The target is the molybdate ABC transporter substrate-binding protein from Agrobacterium.

Target sequence: MAISKIRLMSTLGVLAPLRERILPEYERSRGISLDVMFNPTNVLADRVDAGERFDVIIAISDMVRGLANKGILSVRSICDLASTTVGLAKAAGSPGVTINSEQEFISCMLSARSIVFSQTGASGVFFRTLIERLGIAEQVLAKAKIIPQGLTAEHILTGEVEFAVQQMSELLAVSGVDVIGPFPAELNHTTIFTASAFAEQEDSEVVADFLEFITSNFARKSYLAGGLDVPGGVVGAGAV

Starting minibinder sequence: MSEEEIKEKLYEMQFLLMNGEKDKFAERLMELTDEELKEFAKHKHEMYKAIAILKAAGYKSYNYSDGEYLVR

This is the structural model for those sequences.
Amino acid sequence: MAISKIRLMSTLGVLAPLRERILPEYERSRGISLDVMFNPTNVLADRVDAGERFDVIIAISDMVRGLANKGILSVRSICDLASTTVGLAKAAGSPGVTINSEQEFISCMLSARSIVFSQTGASGVFFRTLIERLGIAEQVLAKAKIIPQGLTAEHILTGEVEFAVQQMSELLAVSGVDVIGPFPAELNHTTIFTASAFAEQEDSEVVADFLEFITSNFARKSYLAGGLDVPGGVVGAGAV
Amino acid sequence: MSEEEIKEKLYEMQFLLMNGEKDKFAERLMELTDEELKEFAKHKHEMYKAIAILKAAGYKSYNYSDGEYLVR
């Protein structure tokens, strides 16, 4: 006898809370199987553009809303889950550093021996733009390790780099590193993670139940445990 | 519990996260009441800044529940 299955594609930004708590609890409590793909936003976009369809997508808000405007995703199913900002991590036990102001951030970037960031991920694209705007790109890029995919903070664990840049949720997904914190608010960028059903699943009761579960109080705790913000003041269609 | 006692508990919890002890952090977070969770969400960015300063000054942990508070 076949159990209902939900096919989910998701960005990496919510990987930890989904994989560690939310998805296992949903499967356990509902007896529904999940088939989950985690990829960077650009890979998700490419697959959808190539004609792939899933039941649910979780991605950055602009992508989800753009696909909904094209009729690929259900407009009425759109819900914001969590948000994050870009941050910095270092090796556990290495000397403490503050980045609480633009000046402290610039000093940290210039004095760093090496920095890793993502080539194509939203945090890496943002970081590259930021260091150009601050006038320090030449110095920072000269000592940068730029990775095509994966979690930047894992390269701290190998001893390859002193600092890692990524979304706060992605930095916190790596055990054993010290997360210094988000970039100064005046410099930073907020990424909102948003879910929707694919248009063909708009009327599916099981998909609607899943969307309700990933916006539940249990899910909210799970996002916060993963280092994400729960946007009570940043509301989509439904307040949390 | 007073508002001050809630903040002390939350700082202890946030220090765990920033030290890379995410499993202990998650355990504490999942046990929060709805009011404590609301306070955490409201103050977490302030706590990142404050704890980074404390860690730069050489403090390694914040042990409110043990009565030791800031530990070097």

Nothing here was measured: all structures and effects on binding come from computational prediction.

The first candidate mutates the binder with F40M+A56L and comes out far behind the starting design in the prediction. Both positions lie in helix 3, where F40 rests against target L224 and A56 grazes target G96, V97 and T98. The mutant cannot be placed reliably, so its contacts are unknown. Methionine may cover L224 less well than a ring, or leucine may need too much room. The starting design remains the running best.

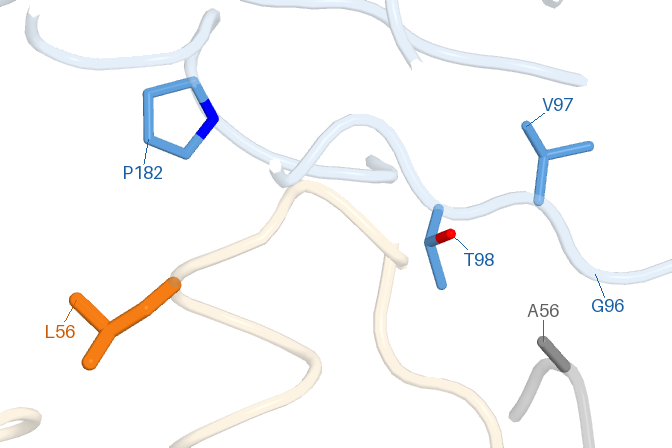
A56L is overlaid on the earlier pose near target G96, V97 and T98, with the old side chain gray, the new one orange and target residues blue. Each close-up shows one of several predicted models, with close polar atoms joined by dashes; the discussion ignores those that don't recur across predictions.

With E21Q+F25Y, the modelled interface improves. Binder position 21, in a loop, has no stable contact before or after. In helix 2, F25 lies against target A225, whereas Y25 packs on target L224 and hydrogen-bonds to its backbone. Tyrosine keeps the ring and adds a hydroxyl, a plausible source of the gain, although E21Q may contribute. Binder K44 loses a hydrogen bond to target L228, and binder Y48 leaves target G181. This becomes the running best.

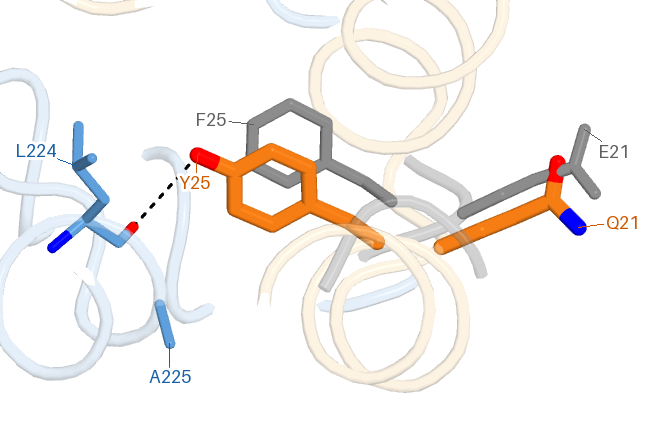
F25Y and E21Q are shown with target L224 and A225.

M30Q+L37Q is expected to reduce affinity sharply. M30, in helix 2, packs on target R21 and K221, and L37, in helix 3, on target N217 and K221. The binder shifts: Q30 hydrogen-bonds to the backbone of N217 and touches target K221 and L224, while Q37 finds no lasting partner. Backbone hydrogen bonds from binder M18 and G20 to target G176, V177 and V179 also vanish. The nonpolar pair probably helps hold the binder in register, and both are kept.

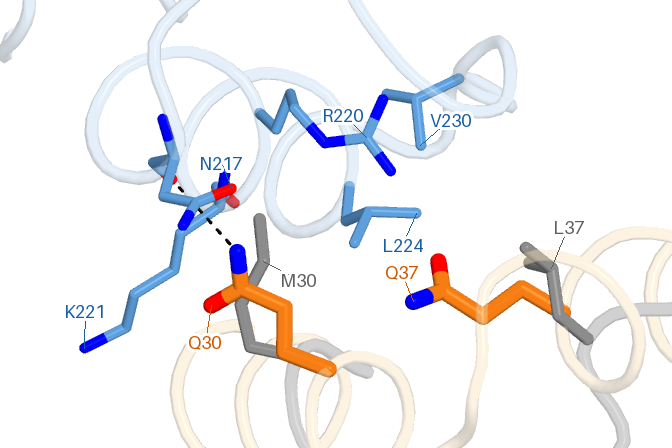
M30Q and L37Q appear near target N217, K221 and L224, with the old binder overlaid on the new pose.

By the model, Y25Q+L32I+Y48D is less likely to bind than the running best, which stands. Q25 only brushes target L224 and A225, losing the tyrosine's hydrogen bond. In the loop after helix 2, I32 preserves the backbone hydrogen bond to target K221. Y48, in helix 3, covers target M168 and P182, but D48 instead brings a negative charge near target D229, which may repel it. The backbone bonds of binder M18 and G20 are lost again.

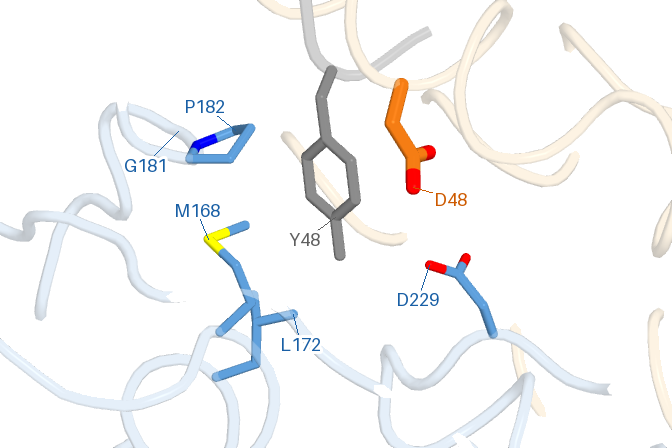
Y48D is shown with target M168, P182 and D229.

The modelled interface deteriorates badly with G20A+L29Q, leaving no dependable pose. In the running best, the loop residue G20 pairs its backbone with target G176 and V177, while L29 in helix 2 nestles against target K221, L224 and A225. Glycine can adopt backbone angles that strain alanine, and glutamine puts a polar amide into a largely nonpolar contact. Either could be responsible, and neither is kept.

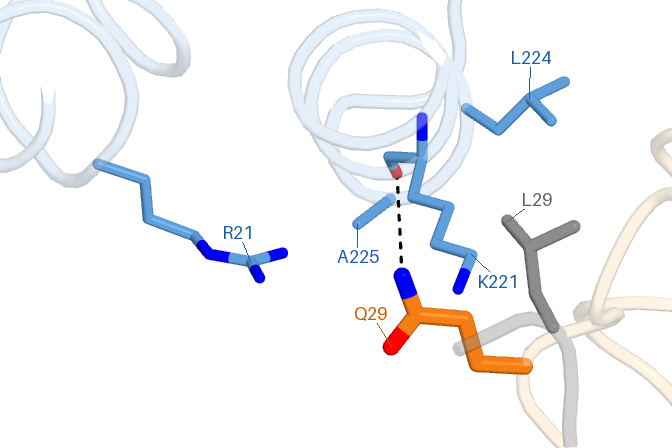
L29Q is shown among target K221, L224 and A225.

Y25K+M30Q+L37Y falls far behind in the prediction and is discarded. It removes the ring beside target L224, the methionine against target R21 and K221, and the leucine against target N217 and K221. The model cannot settle on a binding mode. Since all of these residues face the same target helix, the combined change in shape and polarity may be too great.

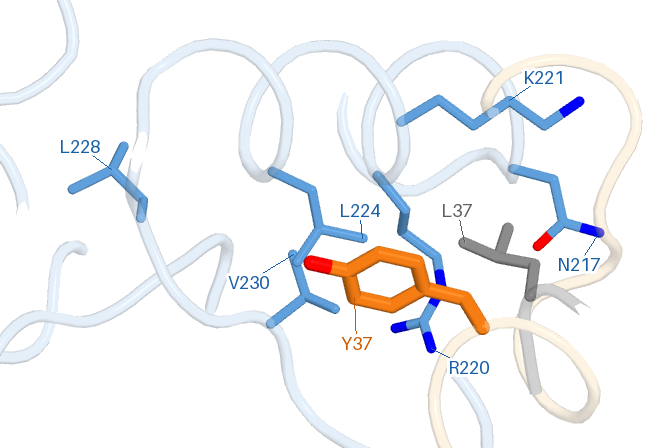
L37Y is overlaid on the earlier pose near target N217, K221 and L224.

Next, L29F+L32N+A41G is much less likely to bind, by the model, and is dropped. L29 fits against target K221, L224 and A225, L32 bonds through its backbone to K221, and A41 skims target R220 and V230 to G232. No trustworthy placement emerges for the mutant. Phenylalanine could be too bulky at 29, asparagine could unsettle the loop, and glycine could weaken helix 3.

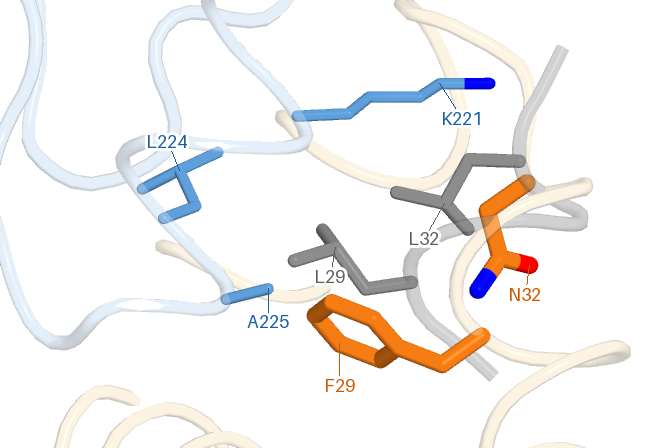
L29F and L32N are shown with target K221, L224 and A225.

For L17Y+L32Y, a large reduction in affinity is expected, so the running best is unchanged. L17, in helix 1, makes a leucine-to-leucine contact with target L172, and L32 supplies the backbone bond to target K221. With tyrosines at both, the pose is too uncertain to read. Crowding is a reasonable guess, but it cannot be assigned to either site.

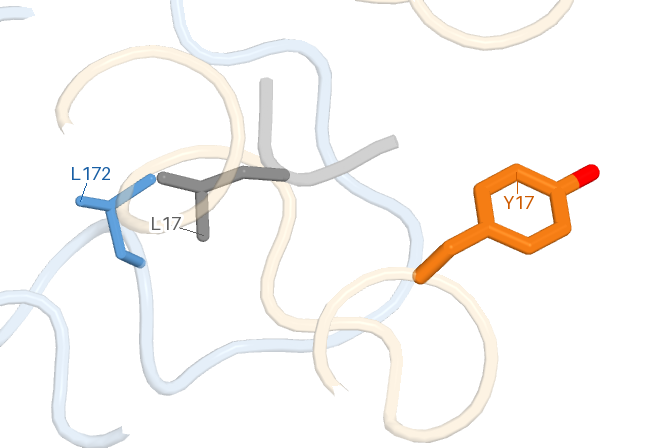
L17Y is overlaid on the earlier pose beside target L172.

D34E+K44E, both in helix 3, makes the modelled interface deteriorate severely and is not adopted. D34 hydrogen-bonds to target N217, while K44 lies along target L224 and forms a salt bridge with target D229. The mutant has no well-defined position. Reversing the charge at 44 would turn attraction into repulsion, and the longer side chain at 34 may also misplace its carboxylate.

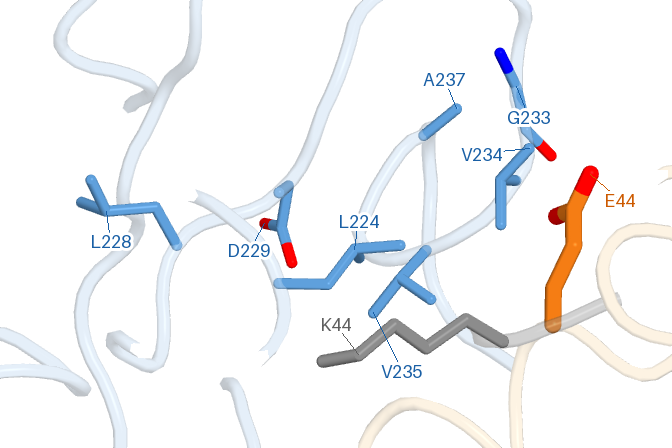
K44E is shown with target L224, L228 and D229.

The candidate L17A+L29I comes out ahead in the prediction. A17 only grazes target L172 and V179, so full leucine packing here appears dispensable. I29 meets the same target residues as L29: K221, L224 and A225. Binder M30 gains target F218 and binder K44 regains its hydrogen bond to the backbone of target L228, while Y25 stops packing on L224. The smaller or differently branched side chains may let the binder settle more closely. Both pass into the new running best.

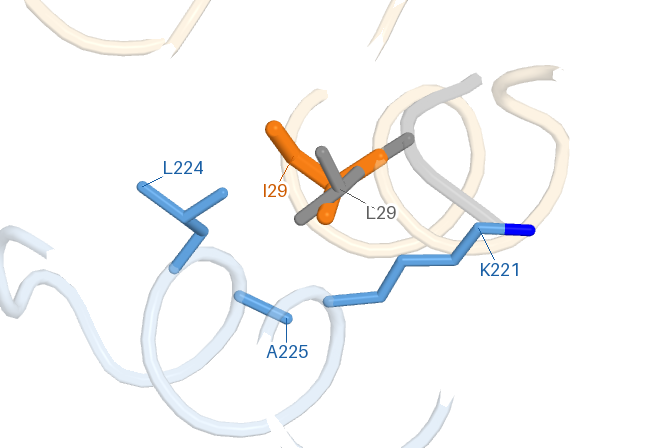
L29I is shown against target K221, L224 and A225.

N19S+F40M+K44E is expected to reduce affinity greatly and is set aside. N19, at the end of helix 1, has only a glancing contact with target V177. F40 and K44 both lie on target L224, and K44 also engages target L228 and D229. No reliable complex is predicted. F40M and K44E each appeared in an earlier steep decline, which casts suspicion on both without isolating either.

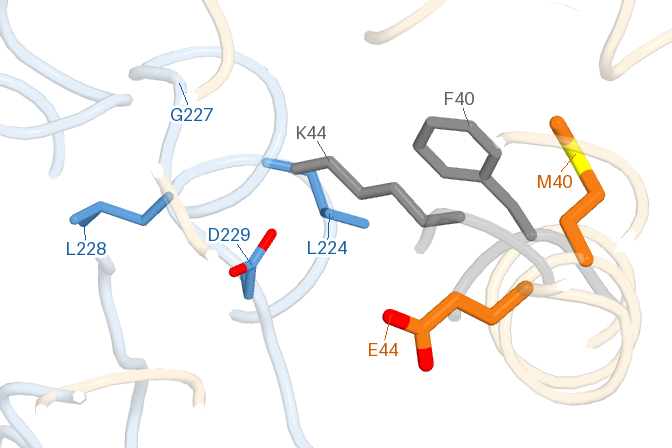
K44E and F40M are overlaid on the earlier pose near target L224, L228 and D229.

With E31Y+D34E+K44L, the binder is far less likely to bind, by the model, and the running best holds. E31, in helix 2, hardly reaches target K221, and D34 bonds to target N217. Leucine at 44 might still cover target L224, but its side chain can neither bond to target L228 nor pair with target D229. The pose is unresolved, and D34E again accompanies the loss of the lysine, so their effects remain entangled.

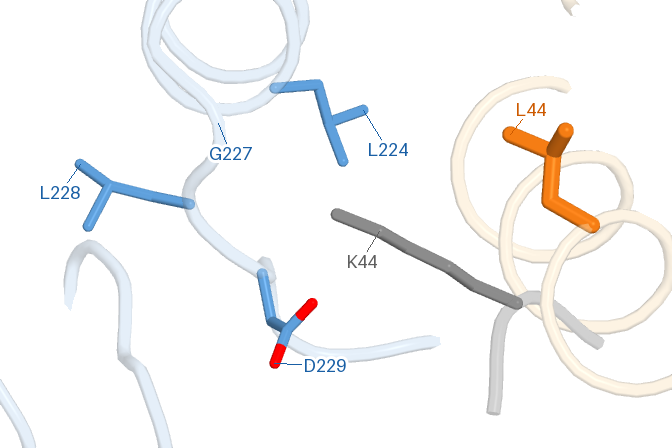
K44L is overlaid on the earlier pose near target L224, L228 and D229.

A26Y+L32E lands well behind in the prediction, with no credible pose, and is not kept. A26, in helix 2, lightly touches target R21 and A225, in a space that may be too narrow for tyrosine. Glutamate could in principle retain the backbone bond from 32 to target K221, but its charge might disturb the binder's local packing.

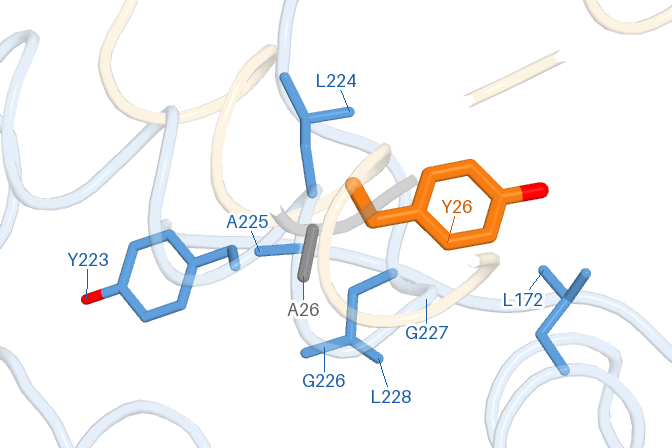
A26Y is overlaid on the earlier pose near target L224, A225 and G226.

The modelled interface deteriorates steeply with K22Q+L32K, and the running best stays. At the start of helix 2, Q22 keeps the lysine's hydrogen bond to the backbone of target A173, stops packing on that residue and adds a bond to target S175. K32 retains the backbone bond to target K221. Binder L37 trades target N217 for L224, which binder K44 no longer packs on. These modest changes do not explain so large a drop.

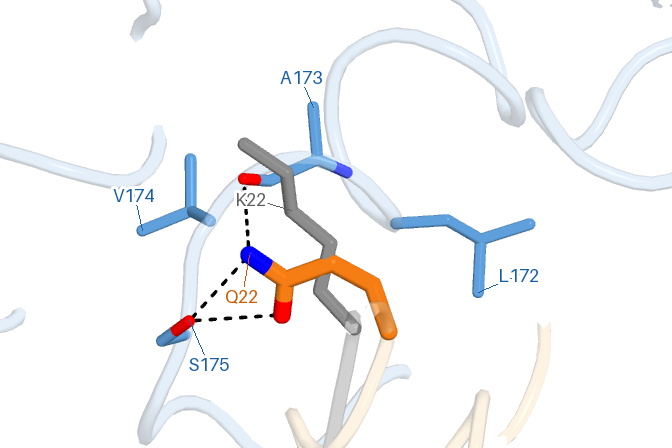
K22Q is shown with target A173 and S175.

F40Y+I53R comes out about level in the prediction and does not replace the running best. Y40 rests on target L224 just as F40 does, consistent with either ring serving there. Farther along helix 3, arginine at 53 merely skirts target T98 and N100, as isoleucine does, so its charge finds no evident use.

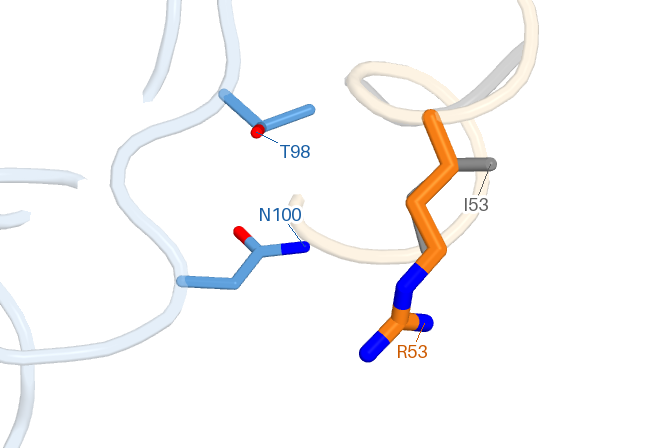
I53R is shown near target T98 and N100.

Y25D+Y48T is expected to reduce affinity substantially, and both tyrosines are retained. D25 loses the hydrogen bond to the backbone of target L224 and makes no other stable contact. T48 still touches target P182 but no longer reaches M168 or G181, and binder K49 lets go of target N100. As with Q25 and D48, smaller polar side chains seem unable to replace the rings, though the two sites again change together.

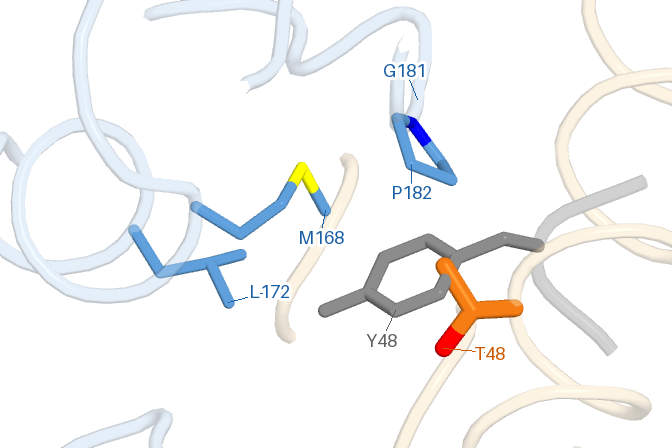
Y48T is shown with target M168, G181 and P182.

By the model, M30Q+A52Y is considerably less likely to bind, and it is passed over. Q30 keeps the backbone bond to target K221 and hydrogen-bonds to target R21, but gives up methionine's packing on R21, F218 and K221. In helix 3, A52 scarcely meets the target, whereas Y52 packs on target V97 to N100 and I180 and bonds to the backbone of V97 to I99. Binder K49 loses its bond to N100. The new contacts may not repay the lost packing, or the ring may itself displace its neighbors.

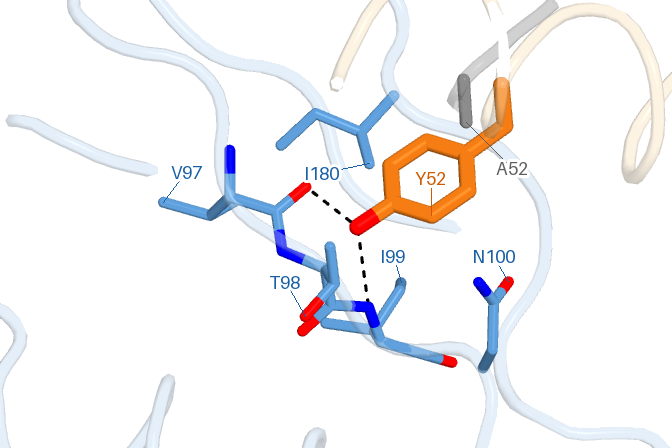
A52Y is shown with target V97, T98, I99, N100 and I180.

E27K+E39I+A41V is expected to enhance affinity. Positions 27 in helix 2 and 39 in helix 3 have no stable target contact before or after, although the mutations make the binder less negative. Where A41 only skims the surface, V41 packs on target V230 and G232, and binder H45 now reaches target V235. Valine plausibly fills a small nonpolar gap, but its share of the gain is not isolated. This becomes the running best.

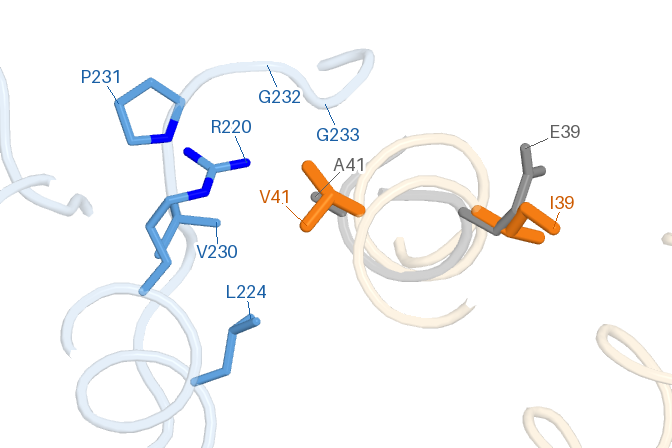
A41V and E39I are shown with target V230, P231 and G232.

That candidate is the best overall. It carries L17A+E21Q+F25Y+E27K+L29I+E39I+A41V, has a confidently modelled interface and comes out far ahead of the starting design in the prediction.

Final sequence: MSEEEIKEKLYEMQFLAMNGQKDKYAKRIMELTDEELKIFVKHKHEMYKAIAILKAAGYKSYNYSDGEYLVR

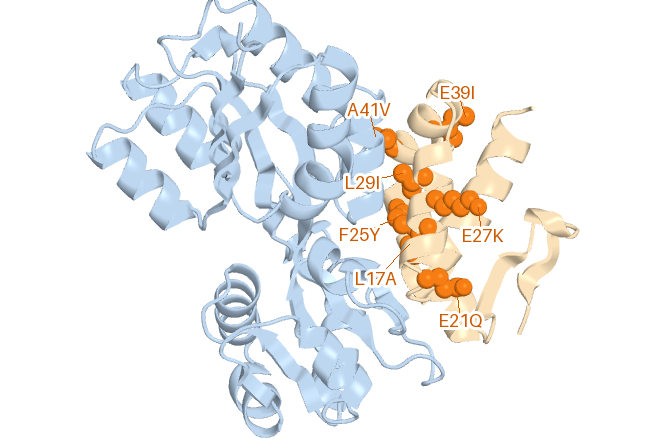
The final complex shows the target in pale blue, the binder in pale orange and the side chains that differ from the start as orange spheres.

For this target, the predictions favor a nonpolar face against the helix bearing F218, K221, L224 and A225. The binder supplies it with isoleucine at 29, methionine at 30, leucine at 37 and an aromatic ring at 40. Valine at 41 extends this face to target V230 and G232, and tyrosine at 48 covers target M168, G181 and P182. Tyrosine at 25 is also favored, although it has no steady contact in the final model.

The favored polar anchors are binder K44 against target L228 and D229, K55 against target D178, and D34 against target N217. Backbone bonds join binder M18 and G20 to target V179, G176 and V177, binder L32 to target K221, and binder K49 to target N100, which argues for preserving the local backbone shape, including glycine at 20.

The predictions disfavor glutamine at 29, 30 or 37, small polar residues at 25 and 48, loss of the lysine at 44, replacement of L32, and bulky rings at 17, 26, 29, 37 or 52. Because every candidate combines mutations, these are tendencies, and none is established for a single position.